Fitting an antibody to a charged site on a TfoX/Sxy family protein

A surface crowded with charges is awkward to bind, because each buried charge gives up water and needs a partner in return. This site, on a TfoX/Sxy family protein from Actinomycetes, mixed acidic and basic side chains with small hydrophobic ones, across helices and a short loop.

The target sequence was: MGDDTADRIRAMLPVPWREKAMFGGLSFMVDDKMLLNVRRGGDLLVRVDPERSEKLVAEHGVAVAEMGAGRSMGPSWLTVPAEQFAGDEQLRVWLDEALAFNRQAVAHPRRRR

The starting antibody Fv was: VH: EVQLQQSGAELVKPGASVKLSCTASGFTSTIIGIHWVKQRPEKGLEWIGRINTGYGKTKYDPKFQDKATITADTSSNTAYLQLSSLTSEDTAVYYCAGFYRYGLAYWGQGTTLTVSS VL: DIQMTQSPASLSASVGETVTITCRASGNIRNDLAWYQQKQGKSPQLLVYNADNLEDGVPSRFSGSGSGTQYSLKINSLQPEDFGSYYCQHDYKLPYTFGGGTKLEIK

Folding the sequences together gives this model.
Amino acid sequence: MGDDTADRIRAMLPVPWREKAMFGGLSFMVDDKMLLNVRRGGDLLVRVDPERSEKLVAEHGVAVAEMGAGRSMGPSWLTVPAEQFAGDEQLRVWLDEALAFNRQAVAHPRRRR
Amino acid sequence: EVQLQQSGAELVKPGASVKLSCTASGFTSTIIGIHWVKQRPEKGLEWIGRINTGYGKTKYDPKFQDKATITADTSSNTAYLQLSSLTSEDTAVYYCAGFYRYGLAYWGQGTTLTVSS
Amino acid sequence: DIQMTQSPASLSASVGETVTITCRASGNIRNDLAWYQQKQGKSPQLLVYNADNLEDGVPSRFSGSGSGTQYSLKINSLQPEDFGSYYCQHDYKLPYTFGGGTKLEIK
């Protein structure tokens, strides 16, 4: 029933997180910001530093994520195919990139207290 | 058993062209960036260029832009470095290297090119 | 394009000594810096990635540090097998240029 990818992420994350079912996938939220989404098909949507996006695309088998009609989601949003995190050492690369950006990312506007 | 196997040593005349090869084995889809590096005798490493084998996109150091052509054949997991209009300055060892995780973690054994009249 | 200035060009040291090799980038490379070791007649091997992370299997006597434009590789308690050449390379944006190298000779 559980996604093996999600279980791997739960085992590897070194910080508190929350999980949110979203759009047929599972989002991992750190500090009220999306870290990544485990898609139903097994790929990851990873939020990264936009200044690192070109390098990550150039050197890995990943792409800037698209929304409908082939529109880009912008350079912070990468689709990572399952074969690019098949090993835990590969998955750690994507968790590291996402966590590094999460520390500097702007949360979505919502005000509490 | 991840390996980058390079083609054998070459002895060529000035003015000729040569095509060096680098074949990846032991994995199929985890190394996308293949880089080429030149090392002249008693000199340091010089970055020549890189191909992204997913899209065939290349990038070169400007000083090699008119000397080198990098291509790949994804069906054979092979990248190529073609060097044209050879001179004695092209005598060097040429390495291919694969970007994995955080850097150039896999290196071929090097191909010695000698340009001699 | 970003250029790397590496120093010293050569270095002699005794077993047990501590040595430091430095690299200066011509622009901010945001810790996208790697260190490579090349032993005589062999291919380069990755030692350090992202400025301060050791590649698996690299002895803990190696350490990388730095930020912005200034980076260093430190080798504590030098061993006979550390003899060889060392290169920095930025991998911030293409082209990924190398430093000029440091030849480390063990006395």
């Amino acid at each position: 029933m559980g996604d093996d990818t999600a279980d791997r992420i739960r085992a590897m994350l070194p910080v508190p997180w929350r999980e949110k079912a979203m759009f047929g996938g599972l989002s991992f939220m750190v500090d009220d910001k999306m870290l990544l989404n485990v898609r139903r098909g097994g790929d990851l949507l990873v939020r990264v530093d936009p200044e690192r996006s070109e390098k990550l695309v150039a050197e890995h088998g990943v792409a800037v994520a698209e929304m409908g009609a082939g529109r880009s989601m912008g350079p912070s949003w990468l689709t990572v195919p399952a074969e690019q995190f098949a090993g835990d050492e590969q998955l750690r690369v994507w968790l590291d990139e996402a966590l590094a950006f999460n520390r500097q990312a702007v949360a979505h506007p919502r005000r509490r207290r | 058993e991840v390996q980058l196997q390079q083609s054998g040593a070459e002895l060529v005349k000035p003015g000729a062209s040569v095509k060096l090869s680098c074949t990846a084995s032991g994995f199929t889809s985890t190394i996308i960036g293949i880089h080429w590096v030149k090392q002249r005798p008693e000199k340091g490493l010089e970055w020549i260029g890189r191909i992204n084998t997913g899209y065939g996109k290349t990038k070169y150091d400007p000083k090699f832009q008119d000397k080198a052509t990098i291509t790949a054949d994804t069906s054979s997991n092979t990248a190529y470095l073609q060097l044209s209009s050879l001179t004695s300055e092209d005598t060097a060892v040429y390495y291919c290297a694969g970007f994995y995780r955080y850097g150039l973690a896999y290196w071929g054994q090097g191909t010695t090119l000698t340009v001699s009249s | 394009d970003i250029q790397m200035t590496q120093s010293p060009a050569s270095l002699s040291a005794s077993v047990g000594e501590t040595v430091t090799i430095t690299c200066r980038a011509s622009g901010n490379i945001r810790n996208d810096l790697a260190w490579y070791q090349q032993k005589q007649g062999k291919s380069p091997q990755l030692l350090v990635y992202n400025a301060d992370n050791l590649e698996d299997g690299v002895p803990s006597r190696f350490s990388g540090s730095g930020s912005g434009t200034q980076y260093s590789l430190k080798i504590n308690s030098l061993q006979p097998e550390d003899f060889g050449s060392y290169y920095c390379q930025h991998d911030y944006k293409l082209p990924y240029t190398f430093g000029g190298g440091t030849k480390l000779e063990i006395k």

Every structure here was modelled, and every verdict on binding was a prediction drawn from those models, with nothing measured. Numbering ran sequentially along each chain.

At the start, heavy-chain H35 and light-chain Y96 hydrogen-bonded to target E59. Light-chain aspartates paired with target R52 and K55, while the third heavy-chain loop lay against the target helix carrying E89, V93 and D96.

Round one looked at heavy-chain Y55F, and the predicted call was much weaker binding. The tyrosine had only grazed target V62 and A63, yet without its hydroxyl the antibody could not be placed reliably. Such faint contacts did not explain the loss.

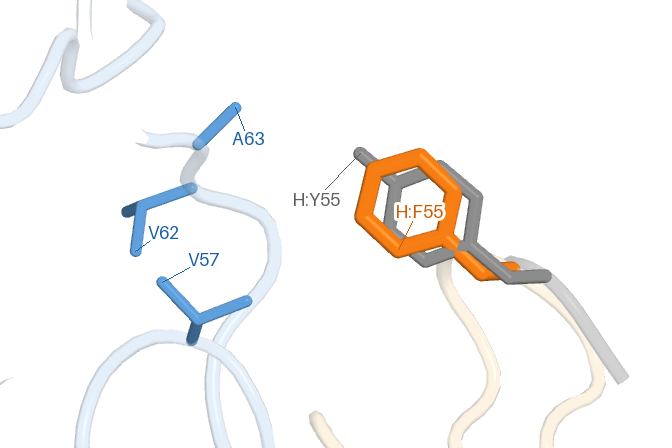
Heavy-chain Y55F is overlaid on the earlier pose near target V57, V62 and A63, with the old side chain gray, the new one orange and the target blue. Here and below, any dashes link polar atoms that lie close in one sampled model; only those that persist from model to model count as bonds in the text.

Round two, heavy-chain F99Y/R101Y with light-chain Y92K, greatly weakened predicted affinity. Heavy-chain F99 had rested against target K55 and E59, heavy-chain R101 against target E89 and V93, and light-chain Y92 had brushed target E51 and K55. No dependable binding mode emerged, and no single substitution could be blamed.

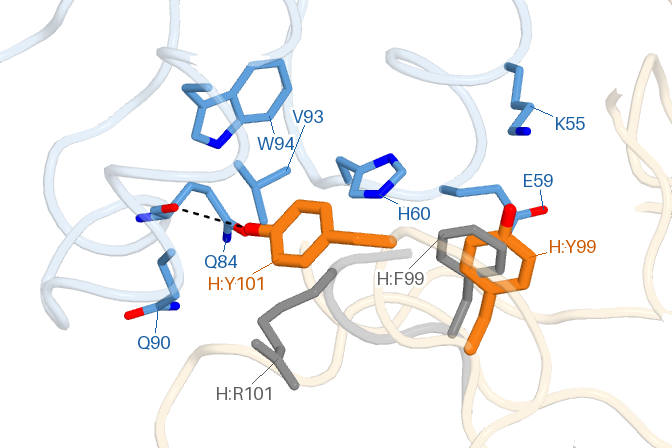
Heavy-chain F99Y/R101Y is shown with target residues including K55, E59, H60 and V93.

With heavy-chain G54A applied in round three, binding was predicted to improve. The glycine, in the second heavy-chain loop, had made no lasting contact. Alanine just reached target G61, and neighbouring heavy-chain Y55 gained a hydrogen bond to the backbone of target V62. The methyl group may have steadied a flexible loop. This became the running best.

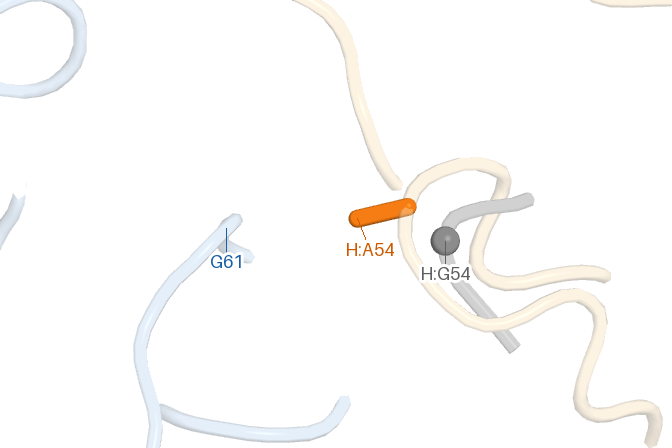
Heavy-chain G54A is shown beside target G61.

Round four looked at heavy-chain A54L, and the prediction was stronger binding. Leucine packed against target G61, which alanine had only skimmed. Glycine leaves its backbone exposed, and a longer nonpolar side chain plausibly covered it better. Although light-chain Y96 lost its hydrogen bond to target E59, the leucine was carried forward.

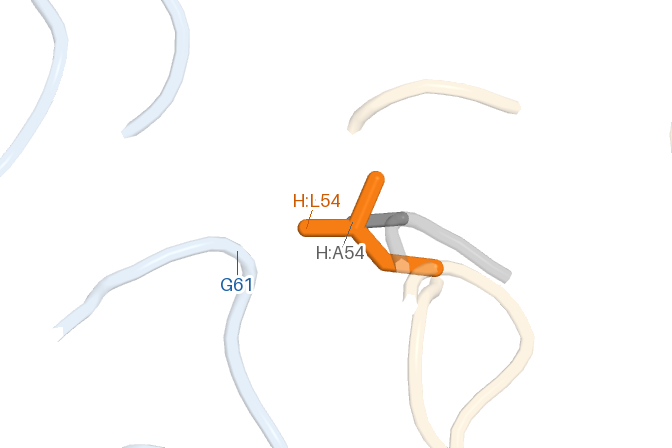
Heavy-chain A54L is shown beside target G61.

Round five, heavy-chain I32M/F99G with light-chain D32E, sharply lowered computed affinity. Heavy-chain I32 and F99 had together covered target E59 to G61, and light-chain D32 had formed salt bridges with target R52 and K55. The variant had no trustworthy placement. Removing the ring may have left a cavity, though either other substitution could have contributed.

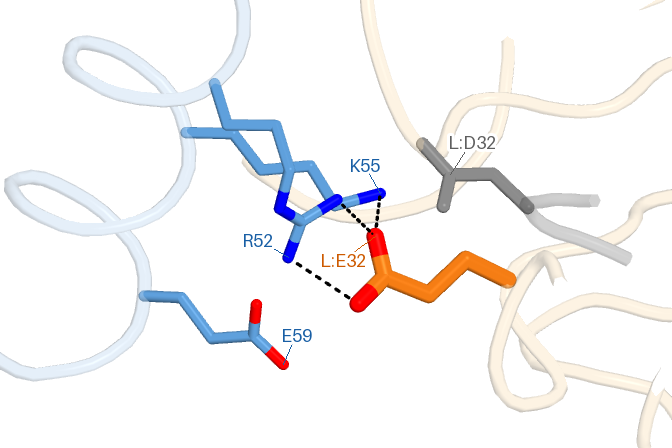
Light-chain D32E is shown with target R52, K55 and E59.

With heavy-chain Y100I/Y102L and light-chain D91E in round six, binding was expected to fall steeply. The tyrosines had hydrogen-bonded to target E89 and D96, which aliphatic side chains cannot do. The antibody now sat differently, with the isoleucine grazing target A58 and the leucine against target K55 and E59. The glutamate scarcely met target K55, the aspartate's former salt-bridge partner.

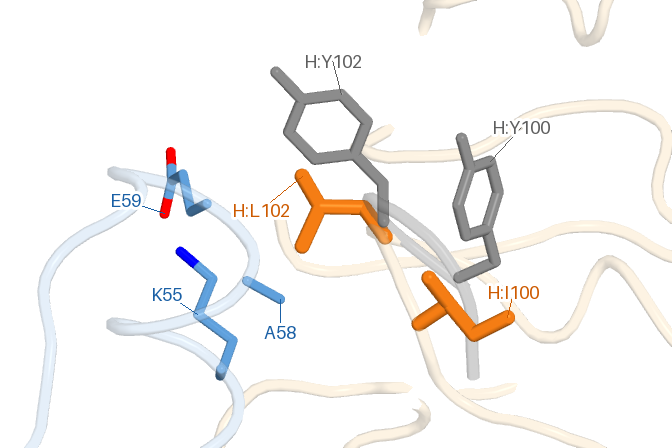
Heavy-chain Y100I/Y102L is shown near target K55, A58 and E59, with the old binder overlaid on the new pose.

Round seven examined heavy-chain H35Y, and the predicted call was a large loss of binding. Histidine had hydrogen-bonded to target E59, whereas tyrosine gave no convincing complex. It too can donate a hydrogen bond, but was probably too long for this position.

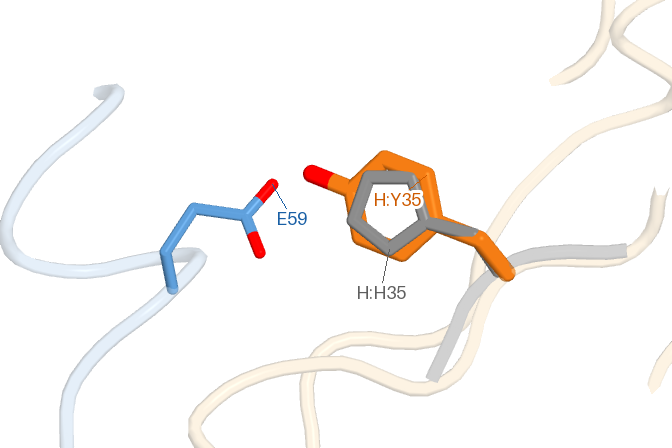
Heavy-chain H35Y is overlaid on the earlier pose beside target E59.

Round eight, heavy-chain G33S/K57R with light-chain L94G, improved predicted affinity. Where glycine had hardly touched target A58 and E59, serine packed against E59 and hydrogen-bonded to it. The arginine newly brushed target V57, while light-chain position 94 stayed without steady contact. Light-chain Y96 also regained its bond to target E59, and heavy-chain N52 added one to the backbone of target H60. A small donor beside a carboxylate was an attractive explanation, but the serine was never tested alone. All three substitutions entered the running best.

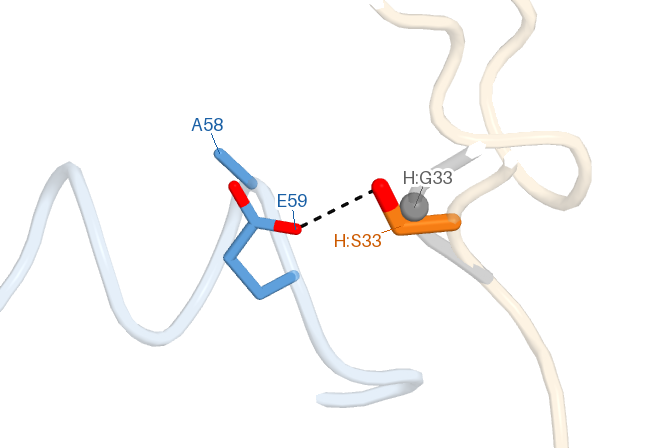
Heavy-chain G33S is shown with target A58 and E59.

With heavy-chain F99R/Y102H and light-chain Y96N in round nine, modelled binding was greatly reduced. The antibody shifted, and arginine, replacing a ring that had lain on target E59 and H60, ended up near the like charge of target K55. Histidine bonded to target E59, whereas its predecessor had held target D96, and asparagine lost the light-chain tyrosine's hold on E59. Repulsion and lost hydrogen bonds may both have mattered.

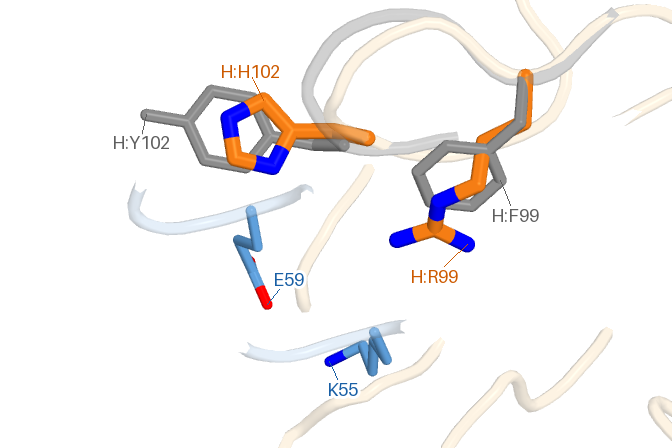
Heavy-chain F99R/Y102H is shown near target K55 and E59, with the old binder overlaid on the new pose.

Round ten looked at light-chain K93Y, and the prediction was far weaker binding. Lysine had formed a salt bridge with target E51, and with tyrosine no reliable arrangement was found. Either the missing charge or the bulky ring could have been responsible.

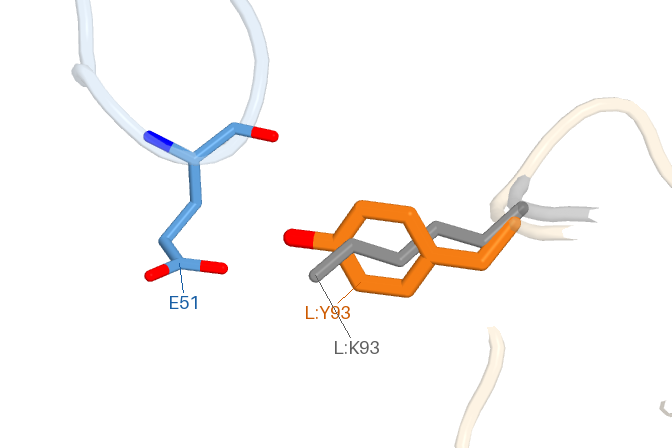
Light-chain K93Y is overlaid on the earlier pose beside target E51.

Round eleven, heavy-chain I32N/R101G with light-chain K93R, severely weakened predicted affinity. The isoleucine had covered target H60 and G61, and heavy-chain R101 had bonded to the backbone of target E89 while lying against V93. The light-chain substitution kept the charge that had paired with target E51. Lost packing was thus a plausible cause, though the new complex was too uncertain to confirm it.

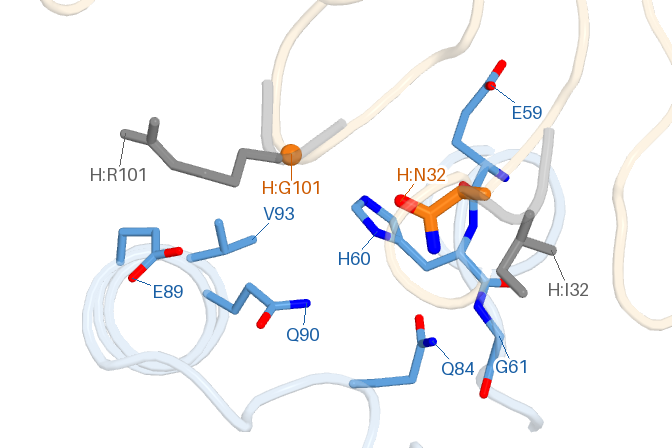
Heavy-chain I32N/R101G is overlaid on the earlier pose near target residues including H60, G61, E89 and V93.

With heavy-chain R101W applied in round twelve, binding was predicted to drop sharply. Tryptophan spread over target H60, Q84, Q90 and V93, but gave up arginine's bond to the E89 backbone. Hydrogen bonds from heavy-chain S29 to target Q84 and from heavy-chain Y100 to target E89 vanished too. The rigid ring apparently found its packing at its neighbours' expense.

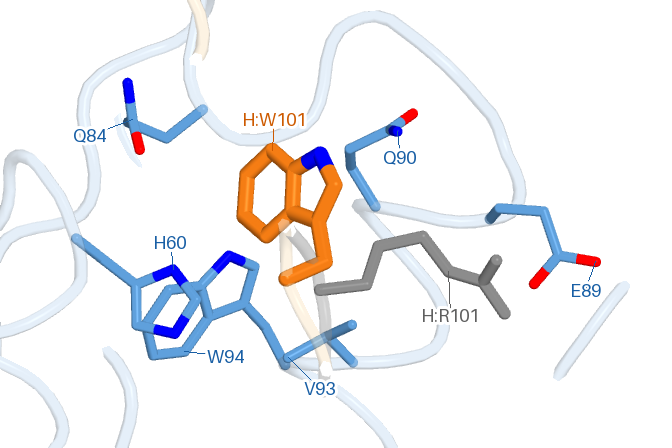
Heavy-chain R101W is shown with target residues including H60, Q84, E89, Q90 and V93.

Round thirteen examined heavy-chain R50T/Y55W/Y102F, and the computed call was much poorer binding. Threonine lost arginine's salt bridge to target E59, tryptophan lost tyrosine's bond to the target V62 backbone, and phenylalanine stayed on target V93 but could not bond to D96. Hydrogen bonds elsewhere, to target K55, E59 and Q84, also disappeared, so the cost may have been shared.

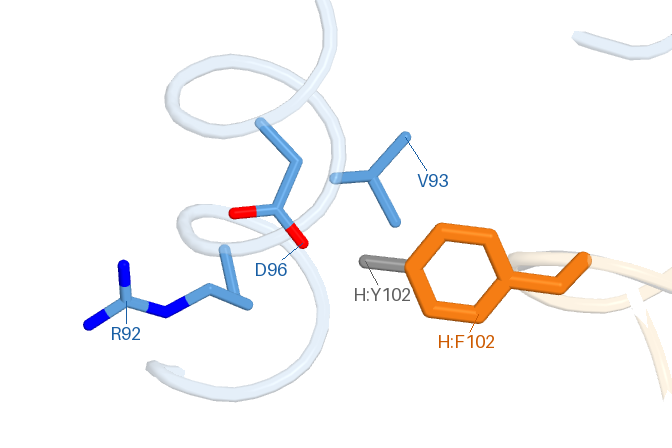
Heavy-chain Y102F is shown with target R92, V93 and D96.

Round fourteen, heavy-chain N52Y, cut predicted affinity drastically. Asparagine had hydrogen-bonded to the backbone of target V57, A58 and H60, and the tyrosine variant could not be positioned with confidence. A compact amide both donates and accepts hydrogen bonds, and a large ring probably could not fit the same niche.

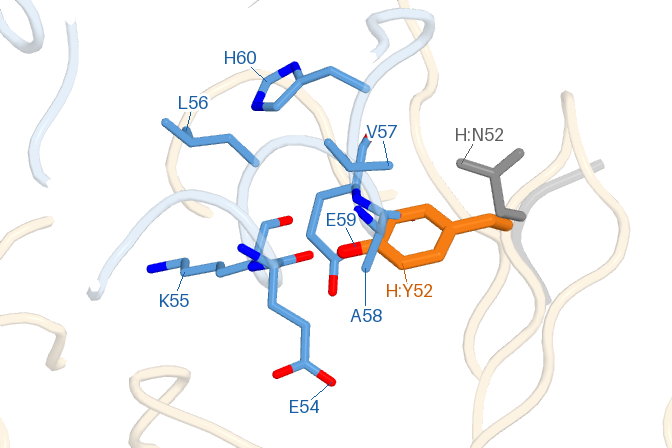
Heavy-chain N52Y is overlaid on the earlier pose beside target E54 through H60.

With light-chain Y92I applied in round fifteen, binding was expected to stay about the same. Both side chains merely brushed target K55. The salt bridge from light-chain K93 to target E51 was lost at little apparent cost, suggesting that this bridge alone did not explain round ten. The substitution was not kept.

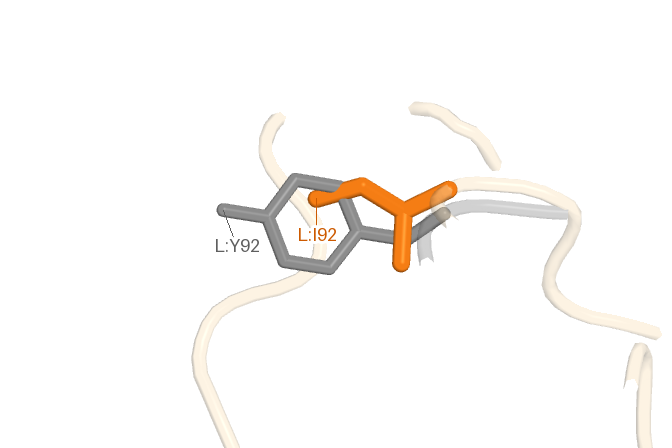
Light-chain Y92I is shown with no target residue close enough to draw.

Round sixteen looked at heavy-chain Y55R/Y100N with light-chain Y96K, and the predicted call was far weaker binding. These tyrosines had hydrogen-bonded to the target's V62 backbone, E89 and E59, respectively. Their replacements yielded no credible complex, hinting that polarity or positive charge was not enough to replace the rings' shape and reach.

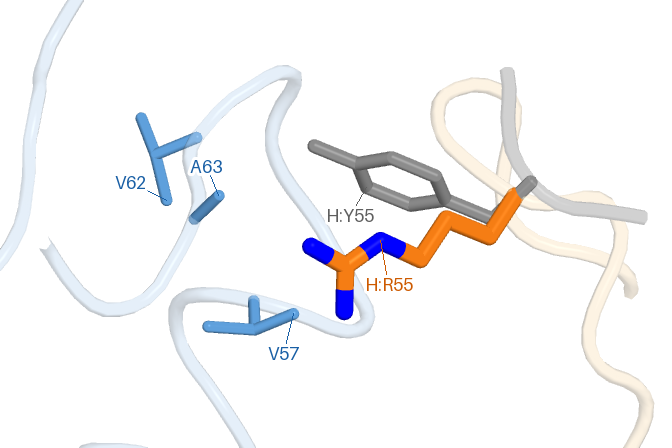
Heavy-chain Y55R is overlaid on the earlier pose near target V57, V62 and A63.

The best design overall came from round eight. It carried heavy-chain G33S/G54L/K57R and light-chain L94G, had a confidently modelled interface, and was predicted to bind far better than the start.

Its sequence was: VH: EVQLQQSGAELVKPGASVKLSCTASGFTSTIISIHWVKQRPEKGLEWIGRINTLYGRTKYDPKFQDKATITADTSSNTAYLQLSSLTSEDTAVYYCAGFYRYGLAYWGQGTTLTVSS VL: DIQMTQSPASLSASVGETVTITCRASGNIRNDLAWYQQKQGKSPQLLVYNADNLEDGVPSRFSGSGSGTQYSLKINSLQPEDFGSYYCQHDYKGPYTFGGGTKLEIK

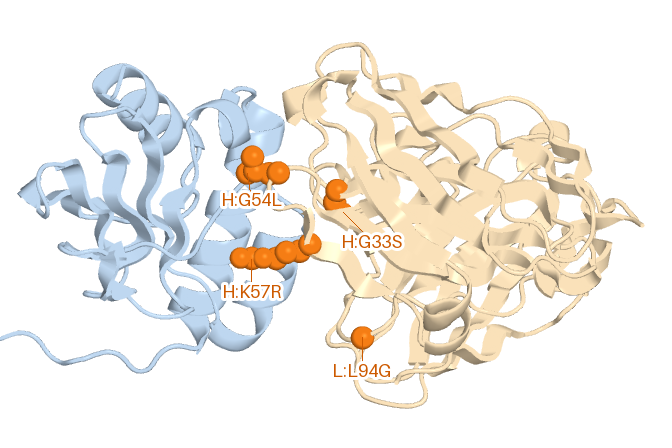
The whole final complex is shown with the target pale blue, the binder pale orange and the side chains that differ from the start as orange spheres.

So what did this target want? The predictions favored surrounding target E59 with hydrogen-bond donors at heavy-chain S33 and H35 and light-chain Y96, a positive charge at heavy-chain R50, and a ring at heavy-chain F99. Along target V57 to V62, they favored a compact amide at heavy-chain 52, nonpolar side chains at heavy-chain 32 and 54, and tyrosine at heavy-chain 55. Heavy-chain Y100, R101 and Y102 held the target's E89 to D96 stretch, while light-chain D32 and D91 supplied negative charge for its basic patch.

The clearest things to avoid, judging by single substitutions, were bulky aromatics at heavy-chain 35, 52 and 101 or light-chain 93, and removing the hydroxyl of heavy-chain Y55. Overall, the predictions favored keeping the polar network intact and building outward from heavy-chain glycines that lay close to the target.